# Substitutions in a minibinder against a GNAT family N-acetyltransferase

The target was a GNAT family N-acetyltransferase from Planctomycetia.

Target sequence: MQIEIAHTEKDQVEQSVDALLTEHSQETGFPYAPQPLVLKITDGGDTLGGLVGSTNWEWLYITSLAVDKRLRGQGLGRKLMLEAERIAVERGCRGAWIDTFSFQAPQFYESLGYEPFGKLDDYPEGEQRVFLRKLFTA

Starting binder sequence: SVLDDLTPAQRRQYESARADLGDEADELLRRLGDLVEAHEAGDLAEFARRHPPLPDEDPEAYQALLDAVAKVPSPNDVRNLWFFFYFQ

The predicted pose of the binder on its target:
């Protein structure tokens, strides 16, 4: 057996590693079964924005949120977040989490009730990567 | 000036927005200056009267933006919220 450098084979290796992790999760009694939660904004066949995430183990993870500048002033980022949260609640999720950067707008997520719970300093230098979560409690 | 207070990322976003919006981007930046002053003075109601939502904006979304601005403590937070709303 060997440990090999495989930087150019990321997708192939990742697929195999994910299969092993899925098998392990099933054996532990916590099956890993992420369900996509994807919202898109389209105009004339073009995708002009959206939200990408998944739900698993009763949590929504939001990986990406973006809206084309042509659609500015409509609050679509907020609308996408609220719709994602609504769907996550329907799926039985207890909360959501997201990561963003200090040079973007962590305050936007805070305005929706997300709270910082971690950070990486100097990622990039002089800025932070910020991790935020929101609990869907009544 | 307002430009002097922008982070390098915000300045790049503003310059990109000017390619799409022209002079409207400059007006949005001027309004940001007024908003920061209103936030520091604790008088967002006057700002809202002077600066209604633009004709193509959602008034409810605009009010949600102002409500978020009222809750943040610093001018940089205000700039981040404004940029997210207009210049992403």

All structures and outcomes below were predicted by computation, and none was measured in an experiment.

## Design 1: L21→Q + Q63→R + F85→E

As a variant of the starting binder, L21→Q + Q63→R + F85→E was predicted to bind far more strongly. Binder F85 had rested against target G73 and G75, with a main-chain hydrogen bond to G73. E85 instead hydrogen-bonded to the backbone of target G73, Q74 and G75, a loop whose amides plausibly suit a carboxylate. Binder Q21 only grazed the target and R63 made no lasting contact, though the three effects were not separated. This became the best design so far.

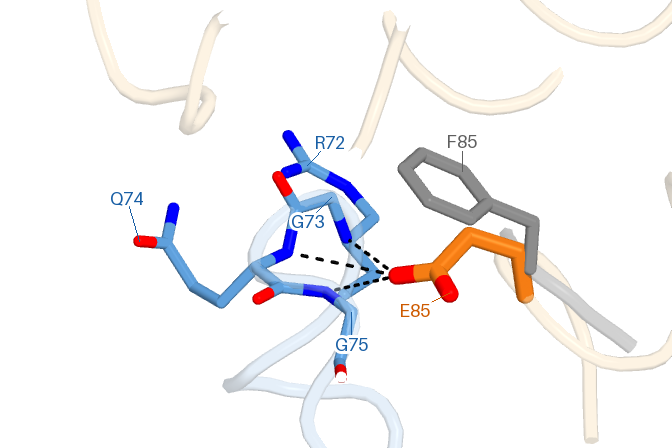
F85→E beside target R72, G73, Q74 and G75, with the old side chain gray, the new one orange and target residues blue. Dashes in these pictures mark polar contacts in a single prediction; the text follows the consensus of the predictions, so the two can differ.

## Design 2: Q13→M + R63→Q + V72→T

The predicted grip of the Q13→M + R63→Q + V72→T variant loosened. Binder V72 had leaned on target Q107, and the more polar threonine lost that contact. Binder positions 13 and 63 had no stable contacts before or after, but could still have contributed.

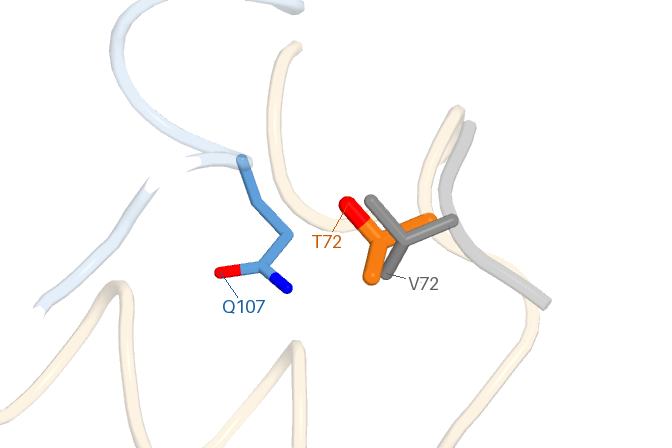
V72→T near target Q107.

## Design 3: E85→R

With E85→R, the modelled complex seemed far more loosely bound, and the binder could not be placed reliably. A long, positive side chain presumably could not replace the carboxylate as a hydrogen-bond acceptor for the target's G73–G75 backbone.

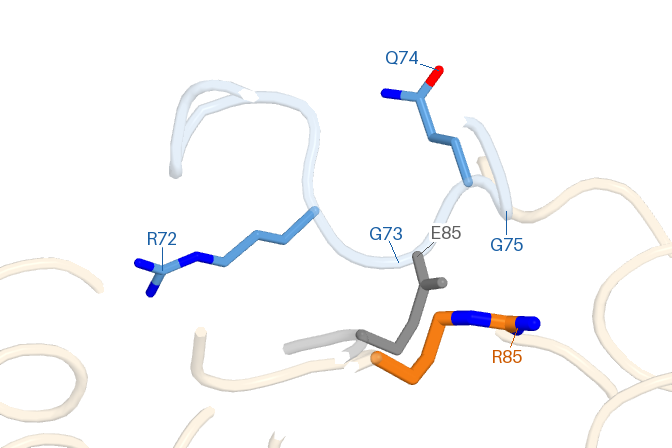
E85→R beside target R72 through G75.

## Design 4: E57→M + F84→Y + E85→F

E57→M + F84→Y + E85→F gave a far weaker predicted binder than the best design so far. No dependable bound arrangement emerged. Phenylalanine removed the carboxylate that had held the target loop, but the other substitutions altered residues touching target G73, A105 and F108, leaving the cause unresolved.

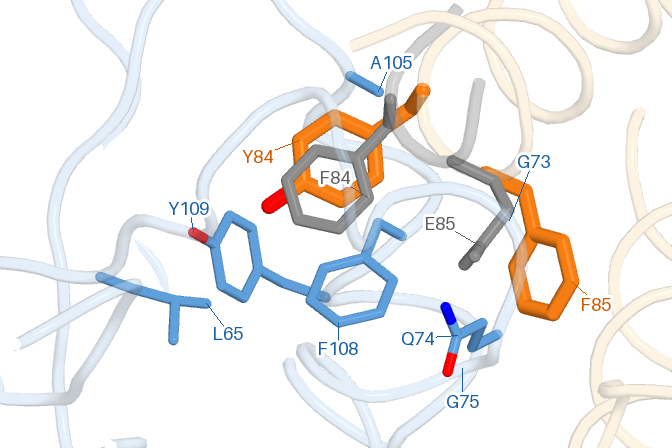
E85→F and F84→Y with target residues including G73, G75, A105 and F108.

## Design 5: A19→E

The computed grip of the A19→E variant neither tightened nor loosened appreciably. Neither side chain at this site in the binder's first helix engaged the target steadily, and the substitution was not kept.

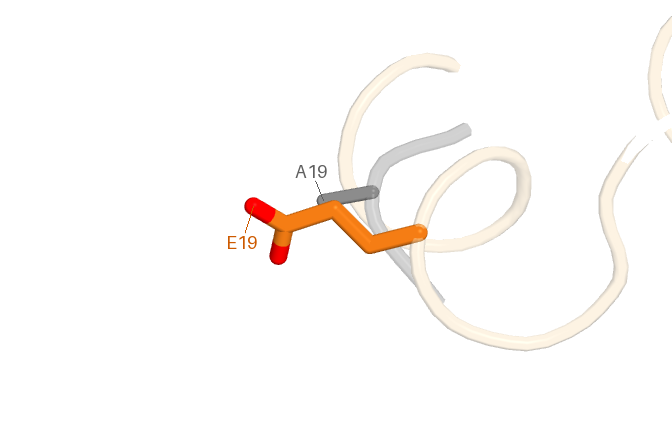
A19→E, with no target residue close enough to draw.

## Design 6: D56→Y + E57→Q + D77→F

With D56→Y + E57→Q + D77→F, the predicted complex seemed much more loosely bound. Binder Y56 kept a backbone hydrogen bond to target Q74 but lost the salt bridge to target R72. Binder Q57 only brushed the target loop, and F77 touched target Q107 without the former hydrogen bond. Any of the three lost carboxylates could have mattered.

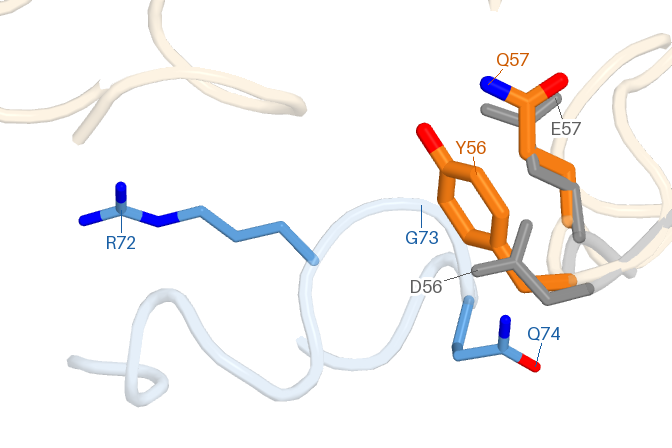
D56→Y and E57→Q near target R72, G73 and Q74.

## Design 7: F84→A

F84→A was predicted to make a weaker binder. The ring, on the binder's fifth helix, had lain against target A105 and F108, whereas alanine scarcely reached A105. Binder V72 also lost contact with target Q107. The nonpolar patch appeared to need more bulk than a methyl group supplied.

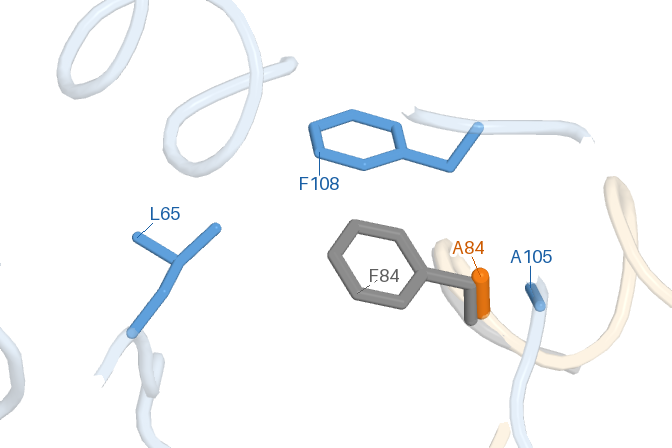
F84→A with target L65, A105 and F108.

## Design 8: N80→G + E85→D + Q88→I

The modelled grip of the N80→G + E85→D + Q88→I variant loosened greatly. Binder G80 lost the hydrogen bond to target Q107, and the shorter D85 hardly met the target loop. The bond from binder D77 to target Q107 also vanished, as did binder L81's contact with target F108. New contacts, including binder I88 against target Q104, evidently did not compensate.

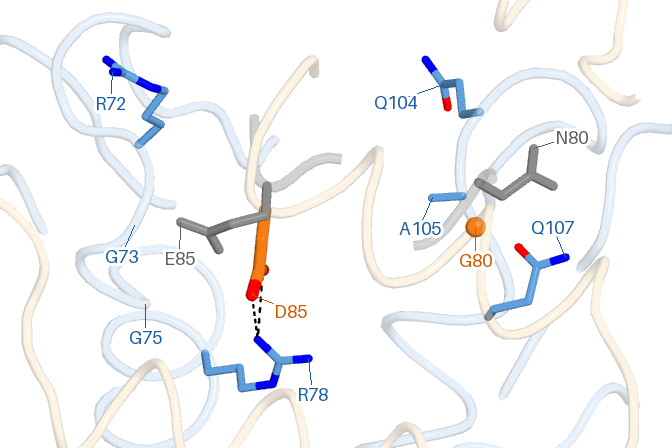
E85→D and N80→G with target residues including G73, G75, A105 and Q107.

## Design 9: D20→E + E57→D + A64→D

With D20→E + E57→D + A64→D, the computed complex seemed about as tightly bound as before. Binder E20 kept the salt bridge to target K69, and binder D57 stayed against target G73. Binder D64 added a salt bridge to target R78, while binder V72 left target Q107. These changes may have been minor or have cancelled out, and none was carried forward.

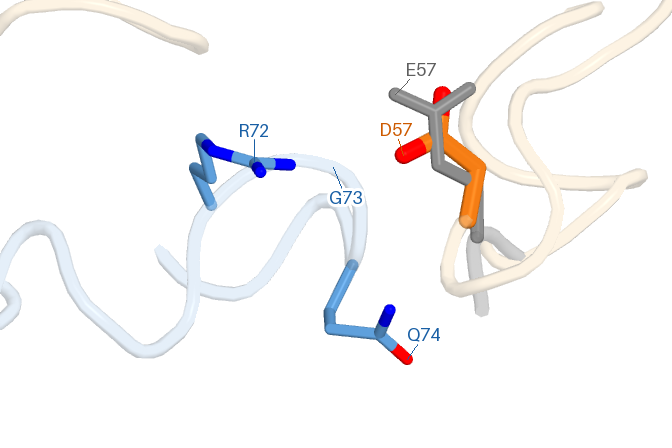
E57→D beside target R72, G73 and Q74.

## Design 10: A68→E

A68→E yielded a much weaker predicted binder. Alanine had only skimmed target S111, whereas glutamate settled against it and formed a salt bridge with target R78. However, binder A64 lost contact with target R78, and binder V72 with target Q107, suggesting that the larger residue disturbed the surrounding fit.

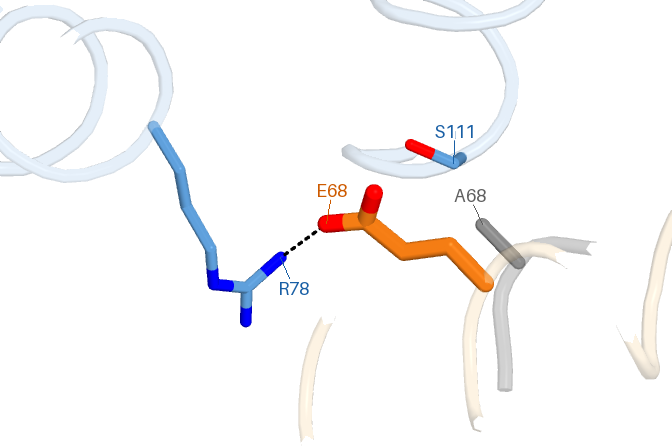
A68→E near target R78 and S111.

## Design 11: D20→V

The predicted grip of the D20→V variant tightened. This first-helix position traded a salt bridge with target K69 for packing against target R70. Binder Q21 gained a hydrogen bond to the K69 backbone, although binder E24 lost some packing against target R72. Exposed salt bridges compete with water, so the new contacts may have been worth more. V20 joined the first design's substitutions in the best design so far.

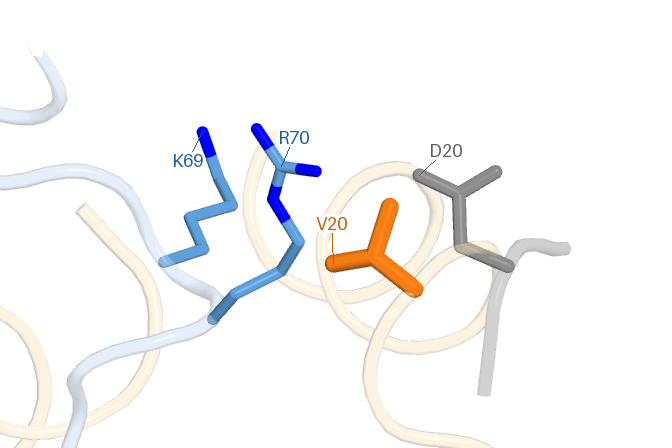
D20→V with target K69 and R70.

## Design 12: D77→V

With D77→V, the modelled complex seemed far more loosely bound. Valine still touched target Q107 but could not hydrogen-bond to it as aspartate had. Phenylalanine had lost the same bond earlier, supporting the inference that this site needed a polar side chain.

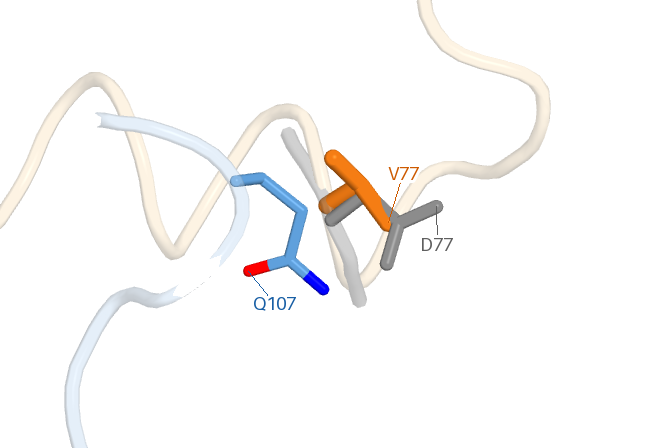
D77→V beside target Q107.

## Design 13: E57→Q

As a variant of the best design so far, E57→Q was a weaker predicted binder. Both versions of this binder loop residue lay against target G73, so the contacts did not explain the result. Negative charge may have helped near the target's many basic residues.

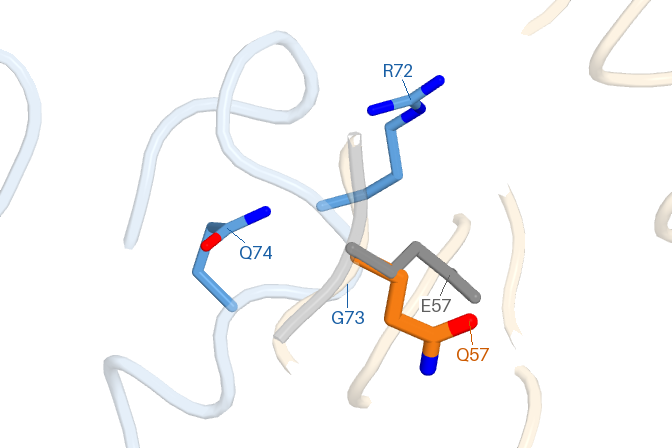
E57→Q near target R72, G73 and Q74.

## Design 14: A17→T

The computed grip of the A17→T variant loosened. Threonine kept alanine's contact with target K69, and binder Q21 gained a hydrogen bond to target R72. Nothing in these contacts accounted for the decline.

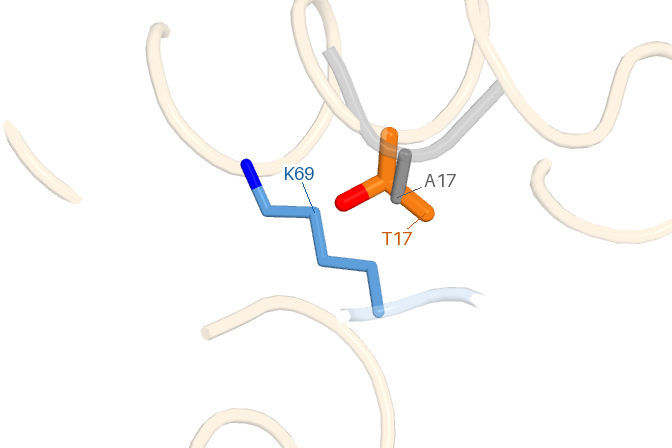
A17→T beside target K69.

## Design 15: N80→L

With N80→L, the predicted complex seemed about as tightly bound. Asparagine had touched target A105 and hydrogen-bonded to Q107, while leucine made only glancing contacts there. That bond appeared dispensable, unlike the one from binder D77. N80 was retained.

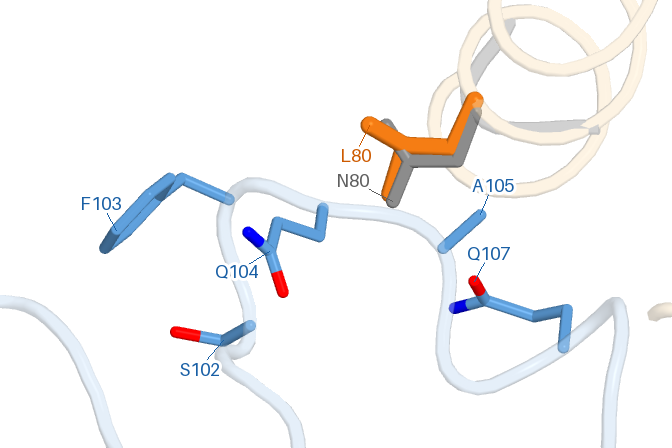
N80→L with target S102 through A105 and Q107.

## Design 16: E85→D

E85→D was predicted to be a weaker binder. Glutamate's hydrogen bonds along target G73–G75 gave way to a main-chain bond with G73, and binder N80 lost its bond to target Q107. Since the charge was unchanged, glutamate's extra reach probably mattered.

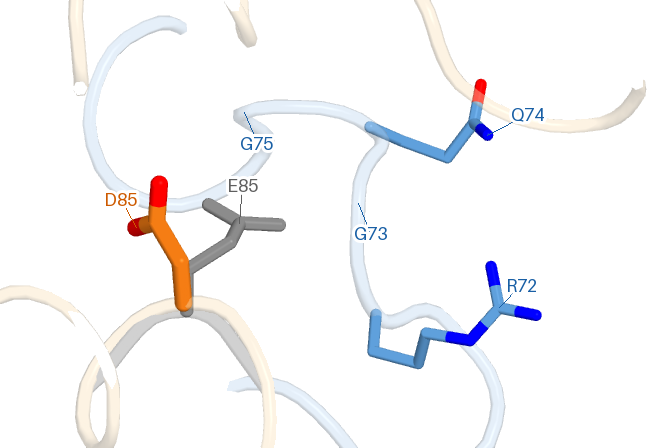
E85→D beside target R72 through G75.

## Design 17: A17→D

The modelled grip of the A17→D variant loosened. Aspartate added salt bridges to target K69 and R72, and other binder residues gained contacts with R72. Yet binder V20 left target R70, and binder Q21 lost its bond to the target K69 backbone. Undoing the arrangement gained with D20→V may have outweighed the additions.

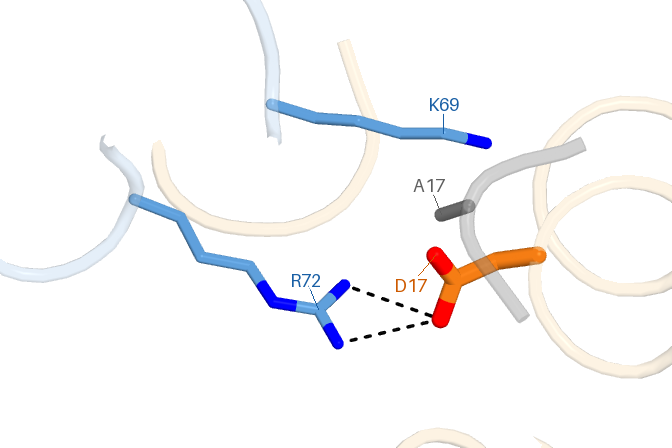
A17→D with target K69 and R72.

## Design 18: A17→L + E57→Q + A64→P

With A17→L + E57→Q + A64→P, the computed complex seemed much more loosely bound. Binder position 17 shifted from target K69 to R72, and the same binder V20 and Q21 contacts disappeared. Binder P64 still touched target R78, though proline may have strained the fourth helix. E57→Q had already been unfavorable alone.

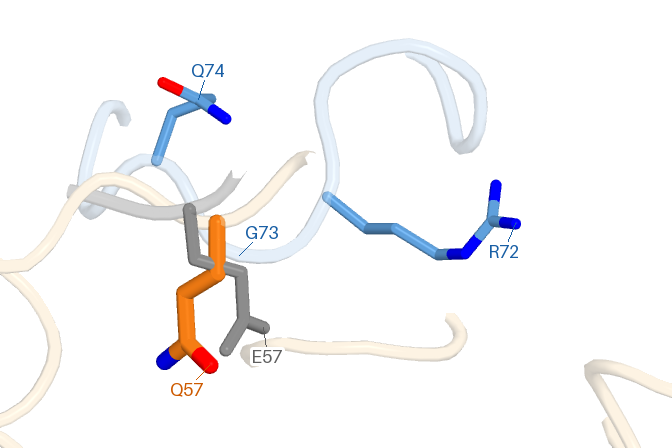
E57→Q beside target R72, G73 and Q74.

## Design 19: E57→Q + E85→F + Q88→N

E57→Q + E85→F + Q88→N gave a far weaker predicted binder, with no trustworthy placement on the target. Binder Q88 had made only faint contacts, so removal of the two glutamates facing the target's G73 loop was the likelier cause.

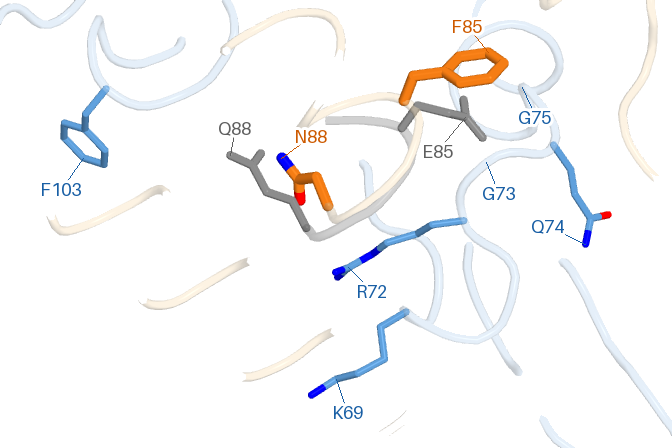
E85→F and Q88→N with target K69, R72 through G75, and F103.

## The resulting binder

The best design overall carried D20→V + L21→Q + Q63→R + F85→E. It was predicted to bind far more strongly than the starting binder, with a confidently modelled interface.

Final sequence: SVLDDLTPAQRRQYESARAVQGDEADELLRRLGDLVEAHEAGDLAEFARRHPPLPDEDPEAYRALLDAVAKVPSPNDVRNLWFFEYFQ

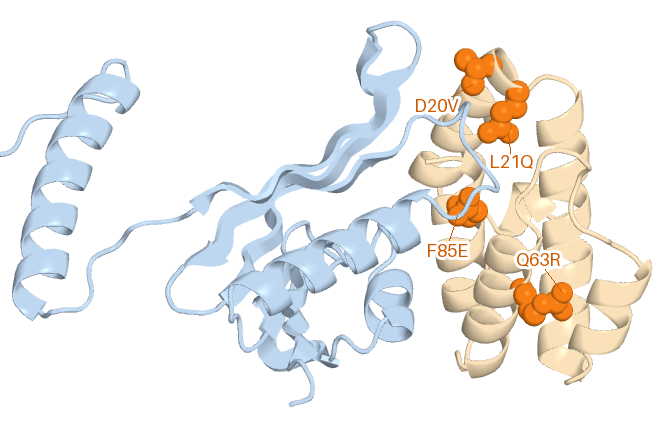
The whole final complex, with the target pale blue, the binder pale orange and side chains that differ from the start as orange spheres.

## What this target wants from a binder

The predictions favored glutamate at binder position 85, long enough to hydrogen-bond along the target's G73–G75 backbone. On the same helix, they favored D77 as a polar partner for target Q107 and a bulky F84 over target A105 and F108, with binder L81 alongside. The binder's acidic D56–D58 loop met target R72–Q74 and K79, and a negative charge was preferred at position 57. On the first helix, a small A17 and a nonpolar V20 did best, with Q21 bonded to the target K69 backbone. Binder position 19 tolerated glutamate, and position 80 leucine.

The predictions argued against shortening or removing the acid at binder position 85, making 77 hydrophobic, shrinking 84 or enlarging 17. New salt bridges from binder positions 17, 64 and 68 brought no net predicted gain, and each came with contacts lost elsewhere.